Biochemist: The target is an IS3 family transposase from Saprospira grandis, possibly just one domain of it.

Target: MSVSRSKYYYQAVGESAENLKLMRKIDEFHLSHPEWGYPRMTEYLRASGLTCNKKRVARLMKKMNIRSVFT

Starting minibinder: MKKKKSIKDKLEEAYISVTIKVRKILRKKGYSYSEYVRLANHYFYKILRIFRKKASKKERKEIKEVYKEQHRYNKKALKLIKKRLQ

Computed backbone of the complex, before any changes:
């Protein structure tokens, strides 16, 4: 079964458990603050107790198809 | 000896995968965040049902926990969207 064509089939993301945890939190923060870019996102992720840097957060946000509306 | 990924780990990855696809689709036509949440959950719950059909009795208990956790996440997400719009 191919998951690459599916609207709803599972497809591997290729990220560690730690990065998936970051991505879940990035999703949550983006919903409440769509104007945050990766620098502000990194600040708040760290404040919430997660270990990350701007380069890693920027890569994950790009992978998630998240672009800041306001910067 | 345990397998590399539990069914919970697989489903967490599945949710992230769904959100990536949904954002890509919605970016082409613009979207509200409520539409995003609705569509992401629509596809994620279909994946949960597929996993449940093939699941062992033990795995079905874990899937039930995932349903509950996702429901709480969705309520929080909709609350955050509503608060932002105030």

How does it sit?

Structural biologist: All structures and outcomes here are computational predictions, judged at the interface, rather than measurements. The binder's first helix lies against target Y10, V13, L20, M23 and R24. Its second reaches target Y8 and Y9 at one end and D27, H30 and L31 at the other. Its third runs past target R24, E28 and S32.

Biochemist: The first round changes the binder with I16V and K21R. I16 packs against target V13, L20, M23 and R24, while K21 grazes Y9 and Q11. Is the complex less stable?

Structural biologist: Yes, it is predicted to be. V16 keeps those partners, but binder E12 loses its salt bridge to target R24. Neither change can be blamed alone.

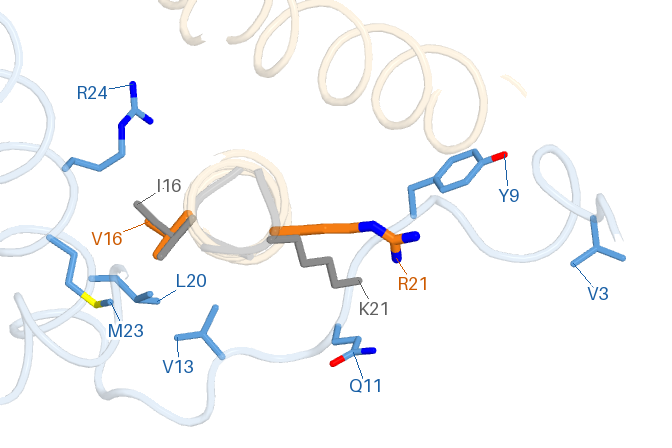
I16V and K21R near target Y9, V13 and L20, with old side chains gray, new ones orange and target residues blue. Each close-up shows one of several predicted models, with close polar atoms joined by dashes; the text goes by what most predictions agree on, which may be fewer bonds.

Biochemist: Back on the starting design come R23H, Y73G, A77I and R84P. R23 pairs with target D27, Y73 hydrogen-bonds to R24 and D27, and A77 and R84 meet L31. A worse binder?

Structural biologist: Far worse in the prediction, with no reliable pose. Glycine and proline may unsettle the third helix just as a salt bridge goes.

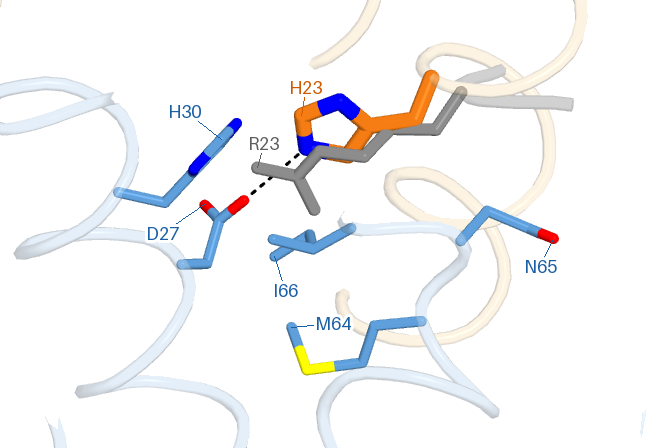
R23H near target D27, N65 and I66.

Biochemist: Next are E12R, Y15F, Y36D and V37P. E12 and Y15 contact target R24, Y36 hydrogen-bonds to D27, and V37 brushes L31. Does binding go down?

Structural biologist: Predicted binding falls sharply. R12 sits by the like-charged target K21, and D36 and P37 hold nothing. Charge repulsion and a proline within a helix could both contribute.

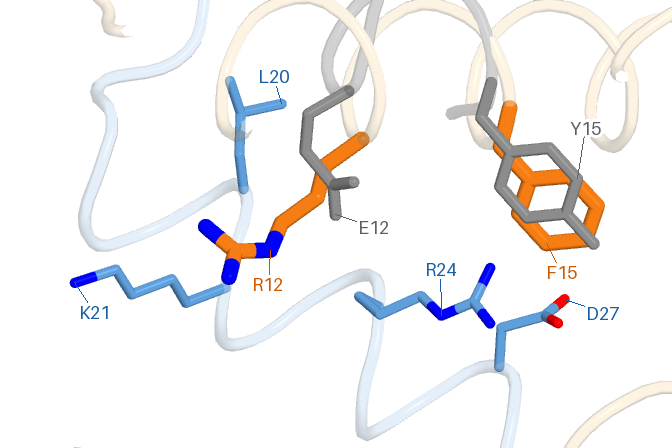
E12R and Y15F near target K21 and R24.

Biochemist: Take E13M, I16L, I20W and Y43N. E13 hydrogen-bonds to target Y10, V13 and G14, I16 sits beside it, I20 meets K63 and N65, and Y43 rests on Y8. Gain, loss or neutral?

Structural biologist: A large predicted loss. M13 makes no hydrogen bonds, L16 keeps only target M23, and N43 loses contact. W20 finds new partners, apparently without compensating.

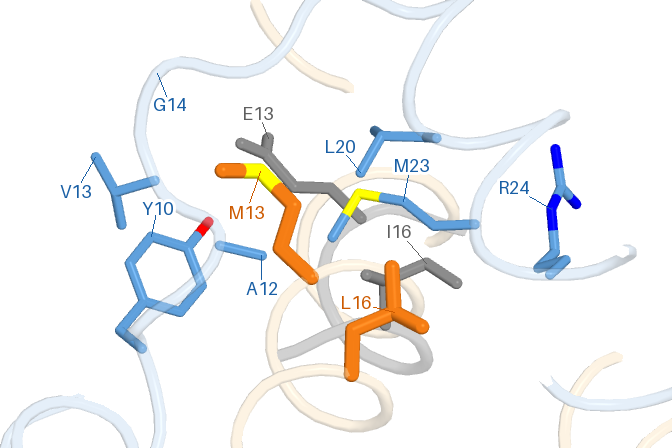
E13M and I16L near target Y10, V13 and M23.

Biochemist: With R23K and I81V, where R23 bridges to target D27 and I81 touches L31, is the binder stronger?

Structural biologist: No, it is predicted to be weaker. V81 still touches target L31, but K23 only skims D27, N65 and I66. Lysine probably lacks arginine's reach and broad hydrogen-bonding tip.

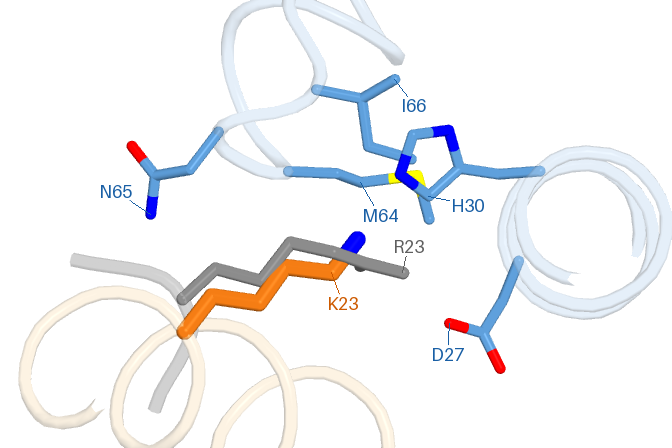
R23K near target D27, N65 and I66.

Biochemist: Consider R27Y, V37W, Y43I and K46W. R27 and V37 graze target N65 and L31, Y43 contacts Y8, and K46 has no partner. Would the grip loosen?

Structural biologist: Greatly, in the model. None of the new side chains settles on the target, and binder A14 and S17 lose target Y10 and Q11. The added bulk may disturb the seating.

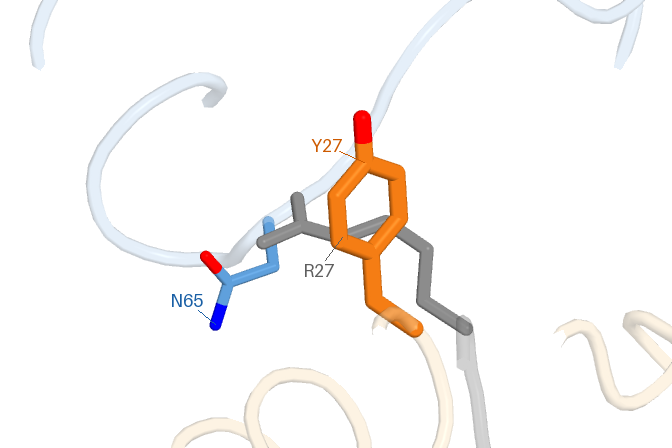
R27Y near target N65.

Biochemist: Do E12K and A14F destabilize the complex? E12 pairs with target R24, and A14 lies against Y10.

Structural biologist: Yes, computed stability drops. K12 has no partner, and F14 meets target Q11 instead. The ring may be too large for alanine's place.

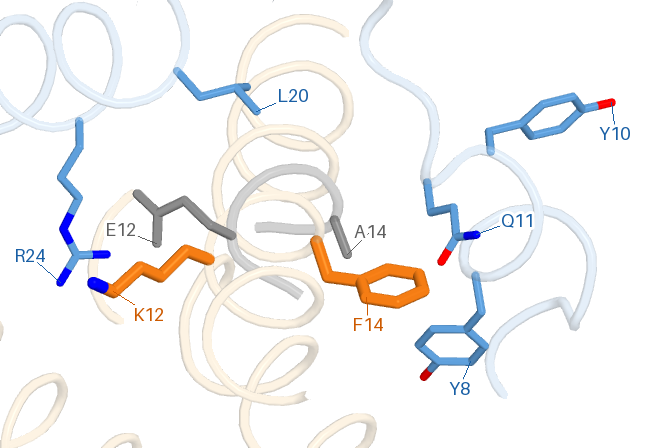
A14F and E12K near target Y10, Q11 and R24.

Biochemist: Y73E and K76R alter two third-helix residues that touch target E28. Is this worse than the best design so far?

Structural biologist: Much worse, by prediction. R76 makes no lasting contact, and E73 faces target E28, where repulsion is likely.

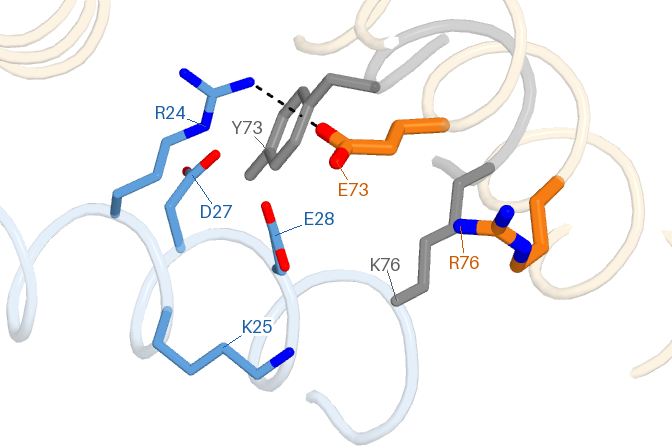
Y73E and K76R near target R24, D27 and E28.

Biochemist: Now Y33L and Y73N. Y33 hydrogen-bonds to target H30, and Y73 spans R24, D27 and E28. Does binding fall?

Structural biologist: No, it is predicted to stay level, so the start remains our base. L33 keeps target P34 and N73 makes little contact, but binder Y15 gains a hydrogen bond to target D27, perhaps compensating.

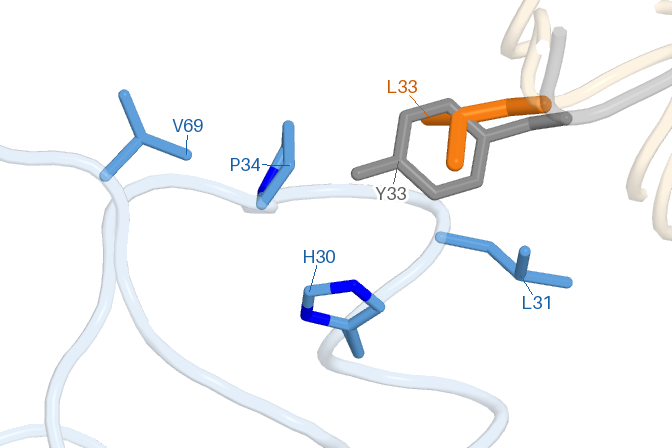
Y33L near target H30, L31 and P34.

Biochemist: This round has K2A, E12L, K21R and Y73R. K2 is free, E12 and Y73 engage target R24, and K21 grazes Y9. Gain, loss or neutral?

Structural biologist: A predicted gain, and all four carry forward. L12 packs against target L20, K21 and R24, whose long side chains offer nonpolar surface. R73 pairs with target E28, though it lies near positive R24. A2 and R21 touch little, so the other two seem likelier contributors.

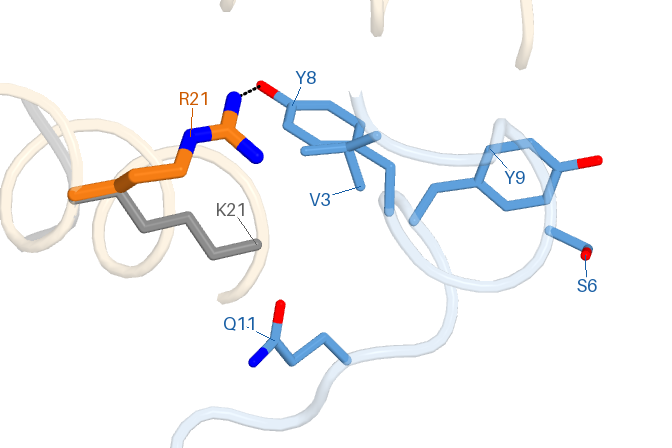
K21R near target Y8, Y9 and Q11.

Biochemist: On that design, do E13I and I16N strengthen binding? Both old residues contact target V13 and L20.

Structural biologist: No, modelled binding is much weaker. Both lose target V13. N16 bonds to the backbone of target L20, but a polar amide probably suits this greasy patch poorly.

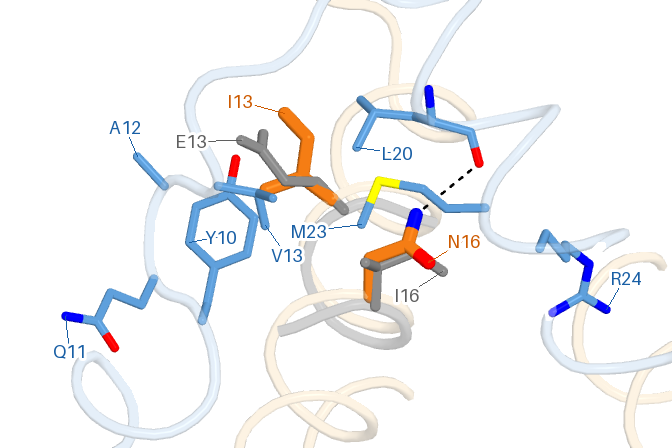
E13I and I16N near target V13, L20 and M23.

Biochemist: I16N, at the same patch, now joins I50L, F51Y and K54E, where there is no stable contact at present. Would the grip slip?

Structural biologist: Substantially, the model says. N16 again loses target V13, and the others add next to nothing. That strengthens the suspicion against asparagine.

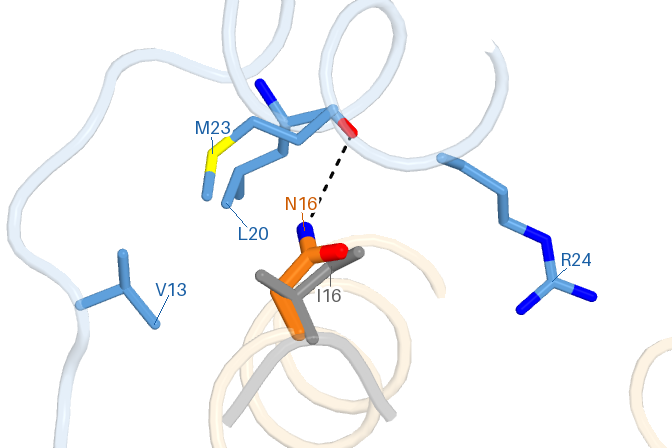
I16N near target V13, L20 and M23.

Biochemist: What of Y15A, R23K, K54S and R73I? Y15 and R23 bind target D27, R73 pairs with E28, and K54 is free. Less stable?

Structural biologist: Far less, as predicted, and no dependable pose emerges. Altering three partners of that acidic pair together is the likely cause.

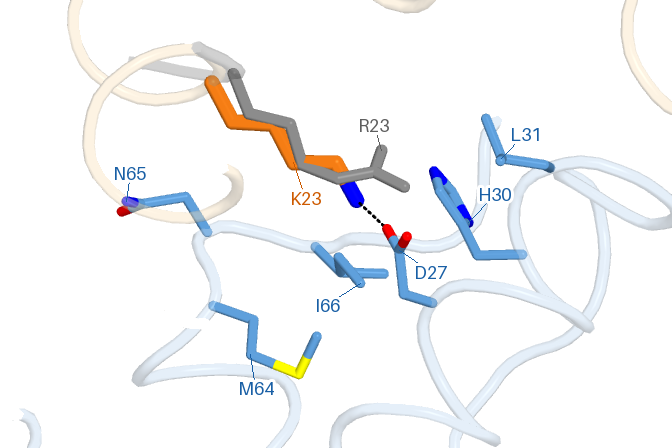
R23K near target D27, H30 and N65.

Biochemist: Then S17A, Y33D, I47V and R73Y. S17 grazes target Q11, Y33 bonds to H30, I47 touches Y8, and R73 pairs with E28. A poorer binder?

Structural biologist: No, predicted binding is about the same, and the changes are not kept. D33 touches target L31, V47 loses contact, and Y73 hydrogen-bonds to target D27 and the E28 backbone, possibly replacing the salt bridge.

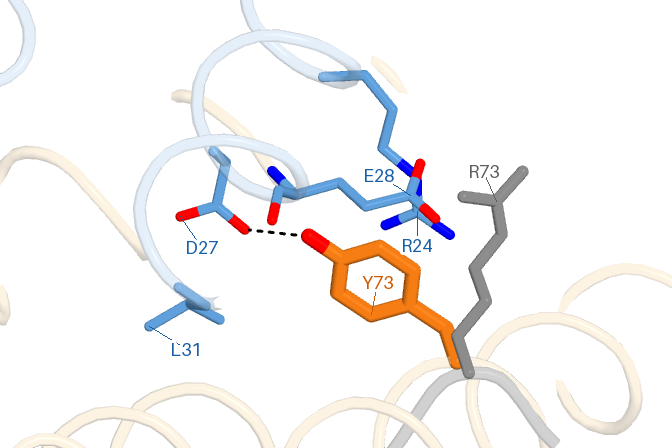
R73Y near target R24, D27 and E28.

Biochemist: With I20A, Y43W, I47V and K54Q, does binding decline? I20's backbone bonds to target N65, Y43 and I47 lie by Y8, and K54 is free.

Structural biologist: Steeply, in the prediction. A20 keeps that bond, and W43 and V47 meet target Y9. Binder Y36 loses its hydrogen bond to target D27, which suggests a wider disturbance.

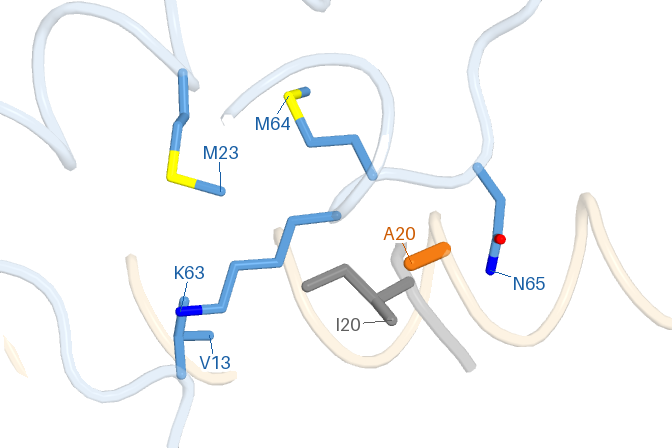
I20A near target M64 and N65.

Biochemist: How would you label K10R with I16V? K10 has no partner, and I16 covers target V13, L20, M23 and R24.

Structural biologist: A predicted gain, and both are kept. R10 hydrogen-bonds to target Y8, V16 retains all but R24, and binder S17, I47 and I50 gain packing on target Y10 or Y8. I16V also featured in the first round's loss, so either R10 drives this or valine depends on context.

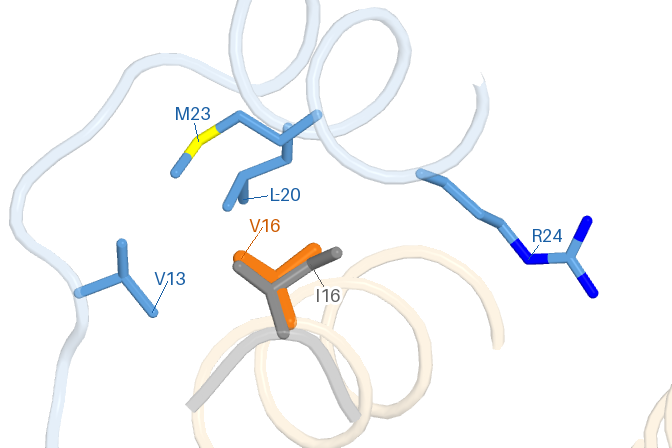
I16V near target V13, L20 and M23.

Biochemist: From there come E13D, A14V, Y36H and F51I. E13 now pairs with target R5, A14 and F51 touch Y10, and Y36 bonds to D27. Stronger?

Structural biologist: No, weaker by prediction. V14 and H36 keep those contacts, but D13 loses the salt bridge and I51 leaves the target's tyrosines. Shorter side chains may simply not reach.

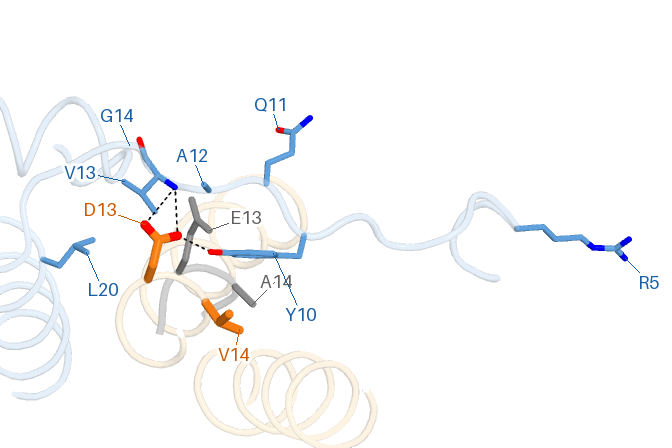
E13D and A14V near target R5, Y10 and V13.

Biochemist: Would R10K, E13L, I47L and R84K loosen the hold? R10 bonds to target Y8, E13 to R5 and V13, and R84 to L31's backbone, while I47 rests on Y10.

Structural biologist: Yes, the predicted hold is far looser, and the pose shifts. K10 and L13 lose those polar bonds, and several binder residues trade target Y10 for Y9. Those bonds may help position the loop.

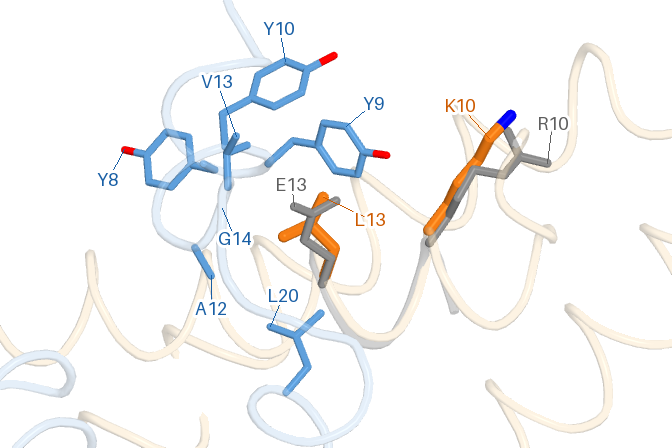
E13L and R10K near target Y8, Y9 and Y10.

Biochemist: Do Y15M, S17A, Q70E and R73Y destabilize the complex? Y15 bonds to target D27, S17 to Q11's backbone and R73 to E28, while Q70 is free.

Structural biologist: Yes, computed stability is much lower, although E70 pairs with target R24. M15 and A17 lose their hydrogen bonds, and Y73 does not bond to target D27. S17A and R73Y were tolerated on an earlier design, so the loss of Y15 is a plausible suspect.

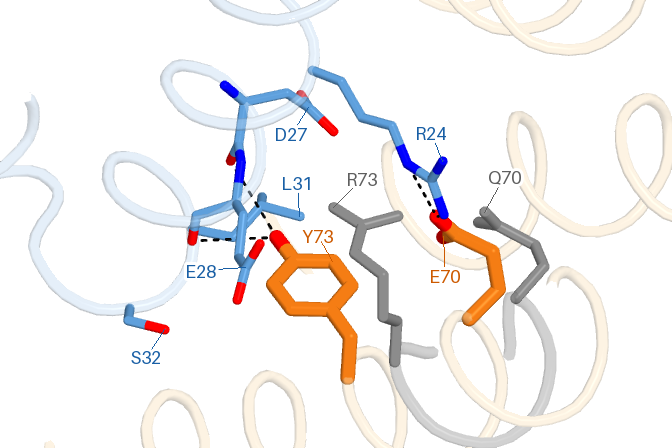
R73Y and Q70E near target R24, D27 and E28.

Biochemist: Which design is best overall?

Structural biologist: The one carrying K2A, K10R, E12L, I16V, K21R and Y73R. It is predicted to bind better than the start, with a confidently modelled interface.

Final design: MAKKKSIKDRLLEAYVSVTIRVRKILRKKGYSYSEYVRLANHYFYKILRIFRKKASKKERKEIKEVYKEQHRRNKKALKLIKKRLQ

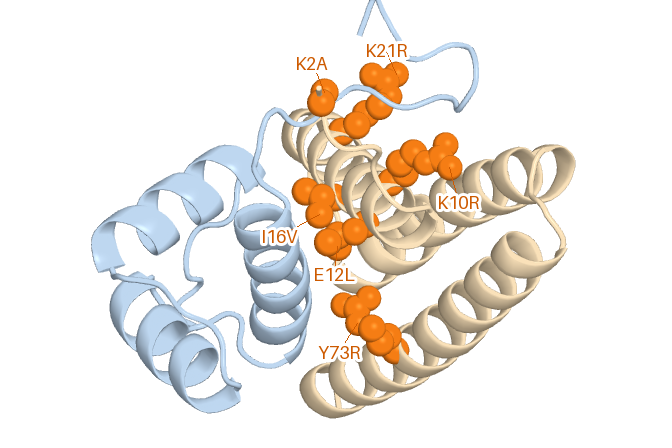
The whole final complex, with the target pale blue, the binder pale orange and changed side chains as orange spheres.

Biochemist: What does this target want from a binder?

Structural biologist: The predictions favor nonpolar side chains at binder positions 12 and 16, against target L20 and its neighbors. Along the target's loop from R5 to V13, they favor arginine at 10, glutamate at 13, a small residue at 14, and packing from I47, I50 and F51. Target D27 is best served by binder R23, Y15 and Y36, and target E28 by arginine or, in some settings, tyrosine at 73. Binder position 33 looks tolerant.

They disfavor asparagine at 16, nonpolar residues at 13, lysine or histidine at 23, positive charge at 12, glutamate at 73, and proline within helices. Every round combines changes, so each of these preferences is an inference.